# Changes to an antibody Fv directed at pyridoxamine 5'-phosphate oxidase

The target was pyridoxamine 5'-phosphate oxidase from Actinomycetes: MAKMTEQEREEFLAAPHVGVLSVAGAPGRPPTSVPTFYAYEPGGEITMFTGTQRRAPKRIDLIKAAGVVTLVVQREEMPPAYVTVEAELVSVGKPTPEQMLTIARRYMPEEHAQGYVQTELGDPENIVTFFTFRPTRWFSSDTSR

The starting heavy (HC) and light (LC) chains, each numbered sequentially, were: VH: QVQLQESGPGLVKPSETLSLTCTVSGFSVSDYYWHWVRQAPGKGLEWLGVITRKGKTYYNTPFTSRLTISVDTSKNQFSLKLSSVTAADTAVYYCAREKHSAIDHWGQGTLVTVSS VL: EIVLTQSPDFQSVTPKEKVTITCRASQSIGILVHWYQQKPDQSPKLLIKHDTALESGIPSRFSGSGSGTDFTLTINSLEAEDAATYYCQQNHKNRGTFGQGTKLEIK

Predicted starting complex, target first:
């Protein structure tokens, strides 16, 4: 059993892993889980954005109803490692393009980040929502010891 | 079933310190944010301050010099001290829990009267 | 500092009417607004959290809406038991504020 130290798990989350965001589903439905880009710096909050259809913003509604989410990030190579964070919803709003770019640049080169943000904002049926979450509980494992 | 119960003297003399304790049942005081809110007779709710899971405190600006909020994890309690009270501090005082960024549970409230 | 301003301060209402209470925030910074009901001589009770989410055990005639700076609590078919004072509230950056309250009375 190889738990990470507090510093190690925060640094792991700060690296640009593609995370899996999970939120409680509607009554009788399983949790909703989606891959997500996010930003995080040790000691700080988690930021992310998501696009939803204008007429069916189900993910936004689920996040607001629960007020808490789970984010899991992992090492994609052997030996396995992961960090799971429970985090409380702190803010919900419309992003600026620069807020979206700050997140996208963690995962892709500048010109690709610009294109990604333009694609997300360019569809009038896609509503982009920006979230801030406060970490509350951490779980981790690193099988490399 | 969460229960919050305020306790402390109902009468405090002017210039003295008002001291209240909130006893928490059903949950650990270490797991949530805890608020104090007051309501003067016939008036609206006035937020006083909060203590976080990590013990950091945030106070409403007019009370910054007089208010102390603290936690006693061994007794599962948190407390309020308001120094140098006047008649304007006469109010019902509520303790309250914040869960998922919303205040979801309130104590019954306790009236504190500031009078000679 | 975020100020919440409610409207109206007072309203006399008839049962079965639709009632709308508004809350305006002084800044548009992604705050989450919560709504509370306080009946005479009782503690406040959470009705709506995170702008729109109905708290467990609260009747479906209550709903919340709004975003940015303008938020609304709606009671779609008022019942006599809904006579109370209603407050909006927020906790942005761990600094709470309440609106001044809206008192509803039954005619």
């Amino acid at each position: 059993m190889a738990k990470m130290t507090e510093q190690e798990r925060e640094e792991f989350l700060a690296a640009p892993h593609v995370g899996v965001l999970s939120v409680a589903g509607a009554p009788g439905r399983p949790p909703t889980s989606v891959p997500t880009f996010y930003a995080y710096e040790p000691g700080g909050e988690i930021t992310m954005f998501t696009g939803t259809q204008r007429r069916a913003p189900k993910r936004i509604d689920l996040i607001k109803a629960a007020g808490v989410v789970t984010l899991v990030v992992q090492r994609e190579e052997m030996p396995p490692a992961y960090v799971t964070v429970e985090a409380e919803l702190v803010s919900v709003g419309k992003p600026t393009p620069e807020q979206m770019l700050t997140i996208a640049r963690r995962y892709m080169p500048e010109e690709h980040a610009q294109g990604y943000v333009q694609t997300e904002l360019g569809d009038p049926e896609n509503i982009v929502t920006f979230f801030t979450f406060r970490p509350t509980r951490w779980f981790s494992s690193d099988t490399s010891r | 079933q969460v229960q919050l119960q305020e306790s402390g003297p109902g009468l405090v003399k002017p210039s003295e310190t008002l001291s209240l304790t909130c006893t928490v049942s059903g949950f650990s005081v270490s797991d949530y944010y805890w608020h104090w809110v007051r309501q003067a007779p016939g008036k609206g709710l006035e937020w006083l301050g909060v203590i976080t899971r990590k013990g950091k405190t945030y106070y409403n600006t007019p009370f910054t010099s007089r208010l102390t909020i603290s936690v006693d994890t061994s007794k599962n309690q948190f407390s309020l001290k308001l120094s140098s009270v006047t008649a304007a501090d006469t109010a019902v005082y509520y303790c309250a829990r914040e869960k998922h960024s919303a205040i979801d549970h309130w104590g019954q409230g306790t009236l504190v009267t500031v009078s000679s | 500092e975020i100020v919440l301003t409610q409207s109206p301060d007072f309203q006399s209402v008839t049962p079965k009417e639709k009632v709308t209470i508004t809350c305006r925030a002084s800044q548009s910074i992604g705050i989450l607004v919560h709504w509370y009901q306080q009946k005479p001589d009782q503690s406040p009770k959470l009705l709506i959290k995170h702008d729109t989410a109905l708290e467990s055990g609260i009747p479906s005639r209550f709903s919340g809406s709004g975003s940015g700076t303008d938020f609304t609590l709606t009671i779609n078919s008022l019942e006599a038991e809904d006579a109370a004072t209603y407050y909006c509230q927020q906790n942005h950056k761990n600094r709470g504020t309440f609106g001044q309250g809206t008192k509803l009375e039954i005619k």

All structures and binding effects described here were computed, not measured.

## Round 1: HC R53 to K, HC S101 to I, LC A53 to Y

HC R53 formed a salt bridge with target E88, HC S101 hydrogen-bonded to target L89's backbone, and LC A53 touched target A65. When it came to replacing them, predicted binding got far worse. No reliable pose emerged; the lost serine hydroxyl may have contributed.

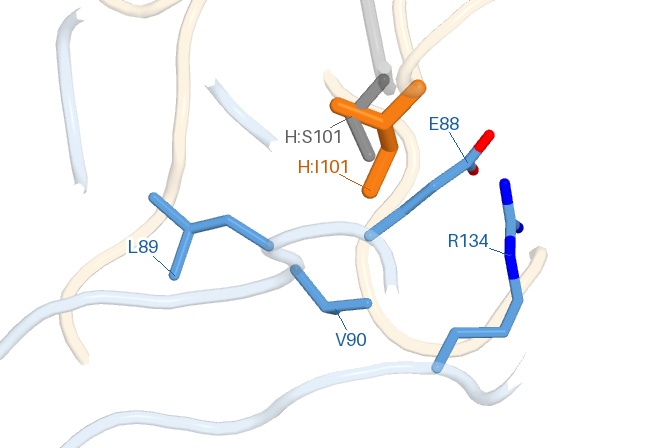
HC S to I at position 101 near target E88, L89, V90 and R134 (old side chain gray, new orange, target blue). Only one of the repeated predictions is pictured each time, with dashes for its possible hydrogen bonds; the description keeps to bonds found in a majority of the models.

## Round 2: HC S101 to T, LC L32 to E, LC D51 to S

Besides HC S101, this round changed LC L32, which lay against target L89 through V92, and LC D51, which paired with target K64. The binder was predicted to bind far less readily. Its placement was uncertain, but burying a charge and removing a salt bridge were plausible costs.

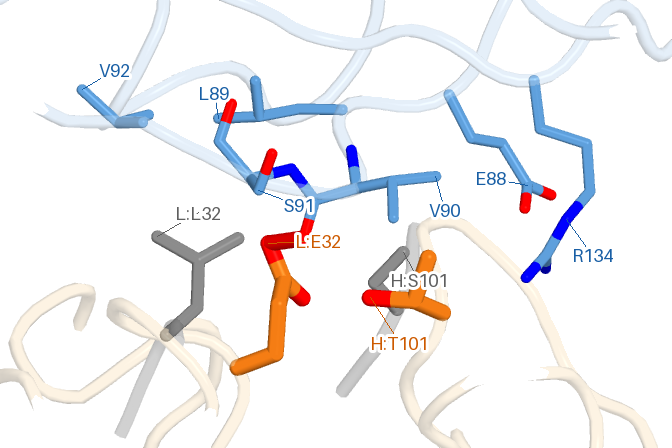
LC L32 to E and HC S101 to T, with target E88 through V92 and R134.

## Round 3: HC K99 to R, LC A53 to K

HC K99 grazed target E88, while LC A53 rested on target A65. The variant's modelled grip was far looser than before. No dependable geometry resulted, though lysine may have crowded a site suited to alanine.

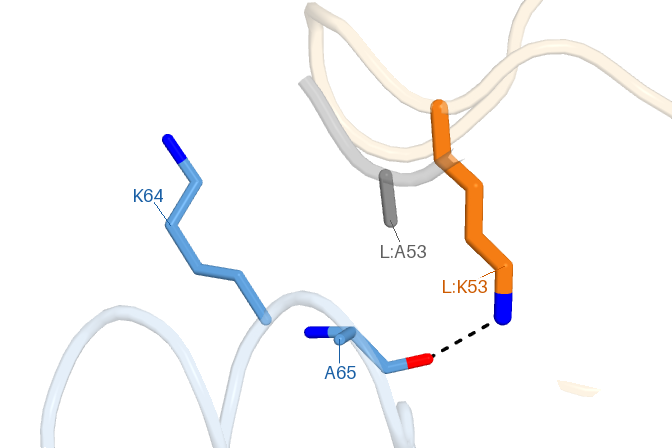
LC A to K at position 53, with target K64 and A65.

## Round 4: HC R53 to P, LC G96 to A

HC R53 touched target T136 as well as E88; LC G96 had no stable contact. With these changes, computed binding got much worse. The complex was unresolved. Proline could not have kept the salt bridge and might have distorted the loop.

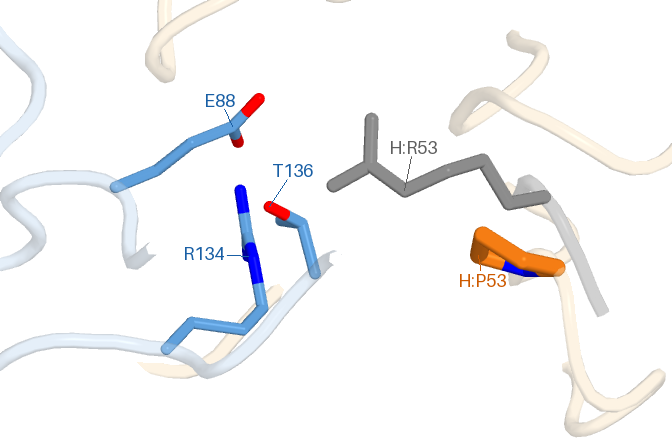
HC R to P at position 53, with target E88, R134 and T136.

## Round 5: HC S101 to V, LC G30 to V, LC N94 to F

The original residues hydrogen-bonded to target L89, V92 and R134, respectively. The altered binder was expected to bind much less readily. It found no convincing pose, perhaps because nonpolar side chains could not replace the serine and asparagine bonds.

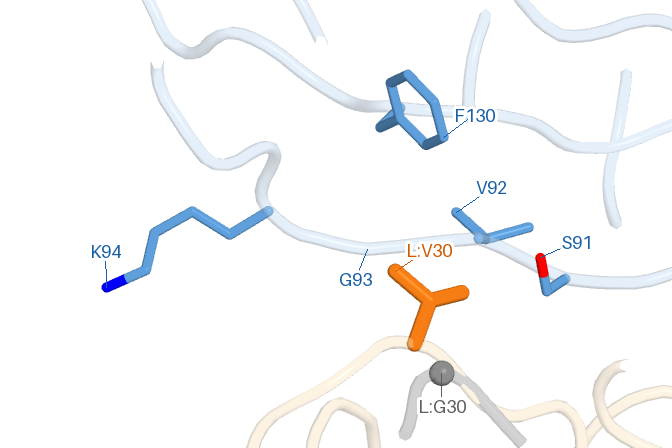
LC G to V at position 30, with target S91 through K94 and F130.

## Round 6: HC Y33 to F, LC N94 to M

Both original residues hydrogen-bonded to target R134, and the tyrosine also leaned against it. This variant's predicted grip was far looser. Its arrangement remained uncertain, but removing two polar partners of one arginine was a likely cause.

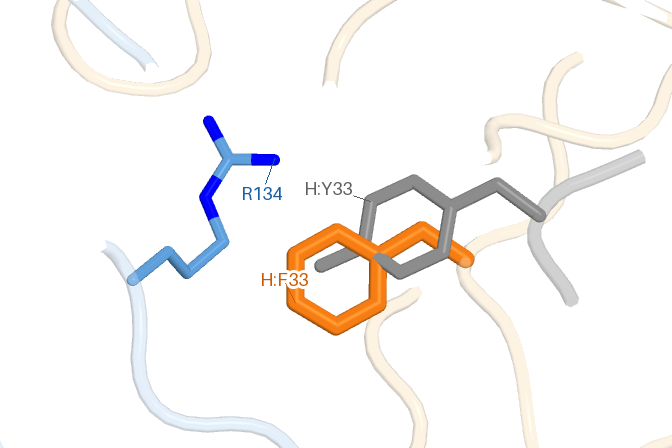
HC Y to F at position 33, with target R134.

## Round 7: HC Y33 to R, HC W34 to S, LC G30 to N

HC Y33 engaged target R134, HC W34 made no lasting contact, and LC G30 shared a backbone hydrogen bond with target V92. For this combination, predicted binding got better, and it became the working design.

LC N30 nestled against target V92 and G93, without the backbone bond. HC R33 lay against target R134 despite their like charges, and HC S34 made no steady contact. The added packing may have helped, but no change was tested alone.

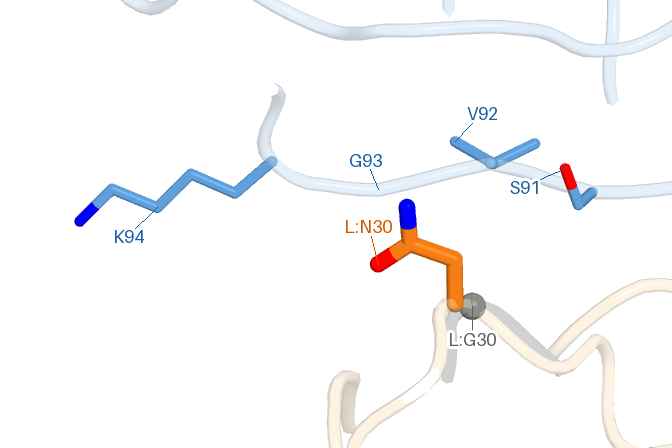
LC G to N at position 30, with target S91 through K94.

## Round 8: HC R33 to P, LC I31 to W

HC R33 rested on target R134, and LC I31 brushed target V92. Once they were changed, the binder was predicted to bind far less readily than the working design. No trustworthy pose remained; rigid proline or bulky tryptophan might have deformed a loop.

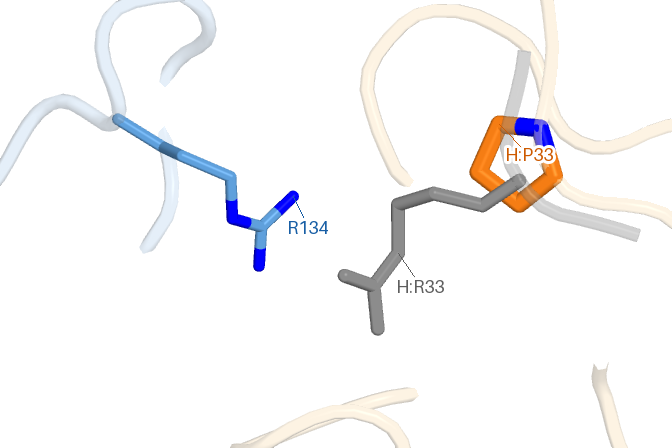
HC R to P at position 33, with target R134.

## Round 9: HC R33 to K, LC L32 to D, LC T52 to L

HC R33 met target R134, LC L32 covered target L89 through V92, and LC T52 scarcely reached target K64. The variant's computed grip was much looser. Its contacts were undetermined, but as in round 2, an acid probably substituted poorly for leucine's nonpolar packing.

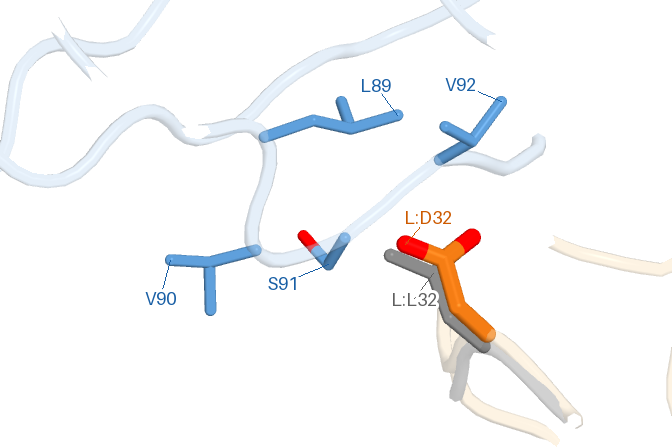
LC L to D at position 32, overlaid on the earlier pose, with target L89 through V92.

## Round 10: HC H100 to I, LC L32 to I, LC H50 to F

HC H100 and LC H50 hydrogen-bonded to the target backbone at A66 and K64, respectively, while LC L32 lay along the target strand. When it came to these replacements, modelled binding got far worse. No clear pose formed, possibly reflecting lost histidine polarity or a poor fit for isoleucine's branching.

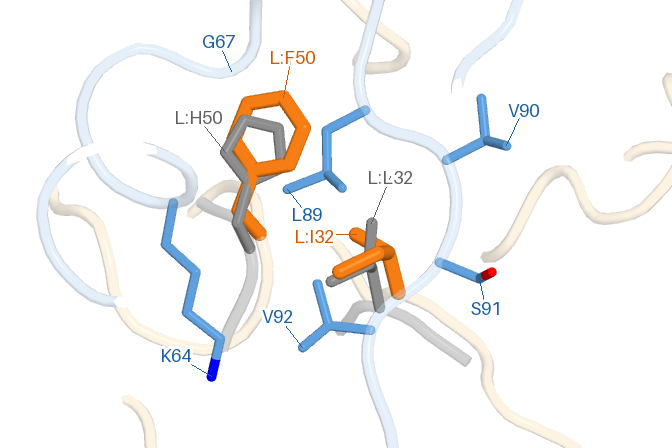
LC L32 to I and LC H50 to F, with target K64, G67 and L89 through V92.

## Round 11: HC R33 to D, HC E98 to L

HC R33 abutted target R134, with which HC E98 formed a salt bridge. The changed binder was expected to bind less readily and was set aside. Neither new residue held a target contact, and HC R53 lost its packing against target T136. Aspartate, although complementary in charge, was perhaps too short to replace the bridge.

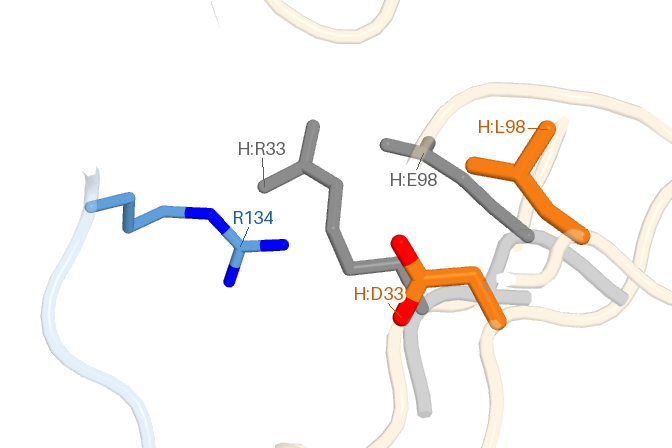
HC R33 to D and HC E98 to L, with target R134.

## Round 12: HC Y32 to H, HC K99 to L

HC Y32 had no persistent contact, and HC K99 only skimmed target E88. The variant's predicted grip was tighter, so both changes were carried forward. The new residues touched the target as little as the old, and HC H100 lost its hydrogen bond to target A66. The contacts did not explain the gain.

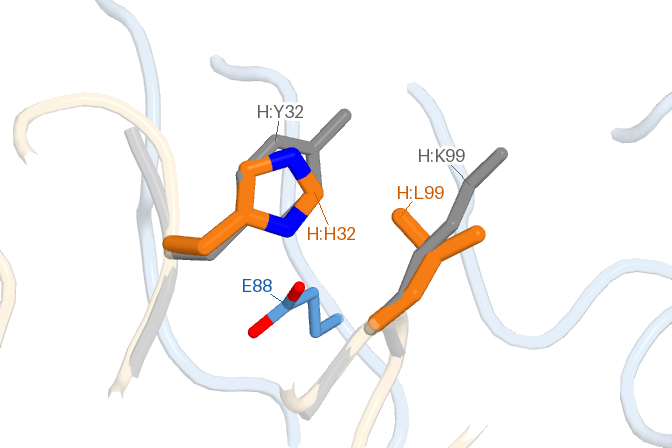
HC K99 to L and HC Y32 to H, with target E88.

## Round 13: HC R53 to S, LC I31 to L, LC D51 to L

HC R53 and LC D51 formed salt bridges with target E88 and K64, respectively; LC I31 lightly touched target V92. With these changes, computed binding got far worse. The binder could not be placed reliably, plausibly because both bridges were removed.

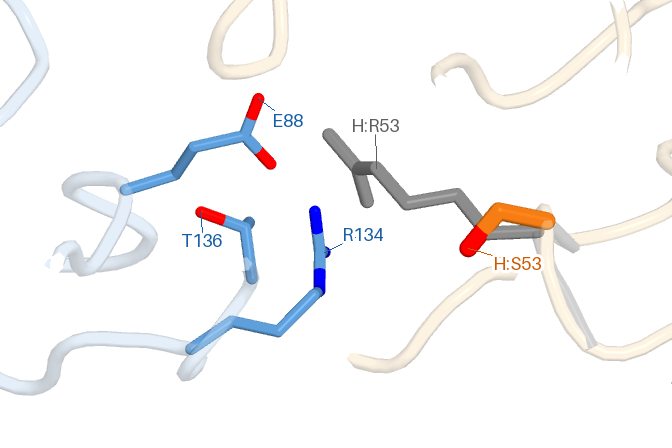
HC R to S at position 53, overlaid on the earlier pose, with target E88, R134 and T136.

## Round 14: HC A102 to S, LC I29 to D

Neither original residue contacted the target consistently. The resulting binder was predicted to bind more readily, and both changes were kept. Neither replacement made a steady contact either, leaving the improvement unexplained.

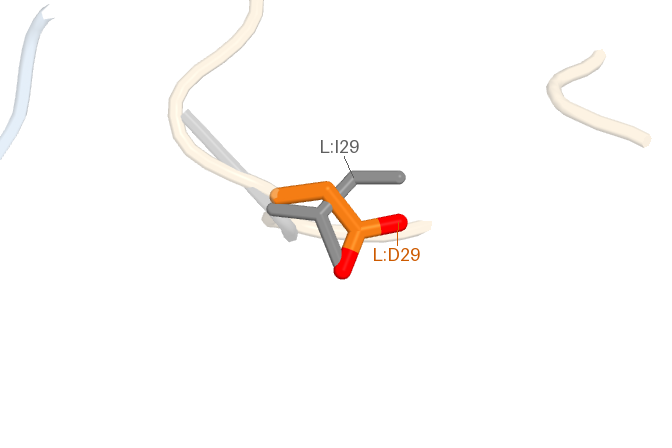
LC I to D at position 29, with no target residue close enough to draw.

## The final design and the target's preferences

The best design combined the changes from rounds 7, 12 and 14 and was predicted to bind far better than the start: VH: QVQLQESGPGLVKPSETLSLTCTVSGFSVSDHRSHWVRQAPGKGLEWLGVITRKGKTYYNTPFTSRLTISVDTSKNQFSLKLSSVTAADTAVYYCARELHSSIDHWGQGTLVTVSS VL: EIVLTQSPDFQSVTPKEKVTITCRASQSDNILVHWYQQKPDQSPKLLIKHDTALESGIPSRFSGSGSGTDFTLTINSLEAEDAATYYCQQNHKNRGTFGQGTKLEIK

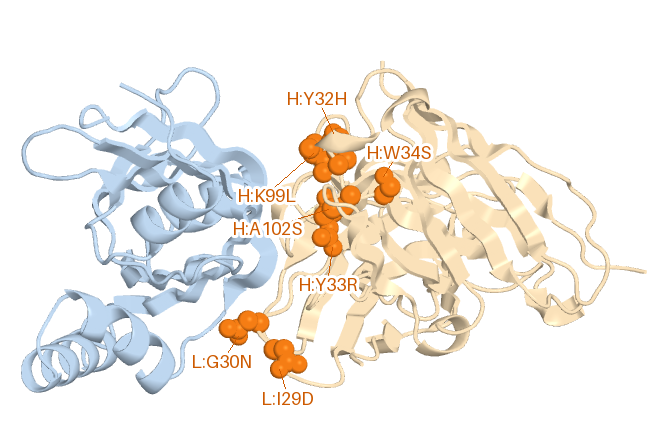
The final complex, with the target pale blue, the binder pale orange and changed side chains as orange spheres.

The predictions favored a binder covering the target's E88 to V92 strand: nonpolar LC L32 lying along it, the HC S101 hydroxyl bonding to target L89's backbone, and HC H100 bonding to target E88 while touching G67 and V68. LC N30 packed against target V92 and G93, with the backbone bond restored in the final model.

Around this core, they favored complementary charges: HC R53 with target E88, HC K54 with target E6, HC E98 with target R134, and LC D51 with target K64. HC R33's packing against target R134 was tolerated despite the like charge. At the target's K64 and A65, LC H50 and LC K49 bonded to the backbone, and small LC A53 sat alongside.

The predictions disfavored combinations that put acids at LC position 32, introduced proline into contacting loops, or removed salt bridges or several polar partners. Because changes always came in groups, these individual preferences remained inferences.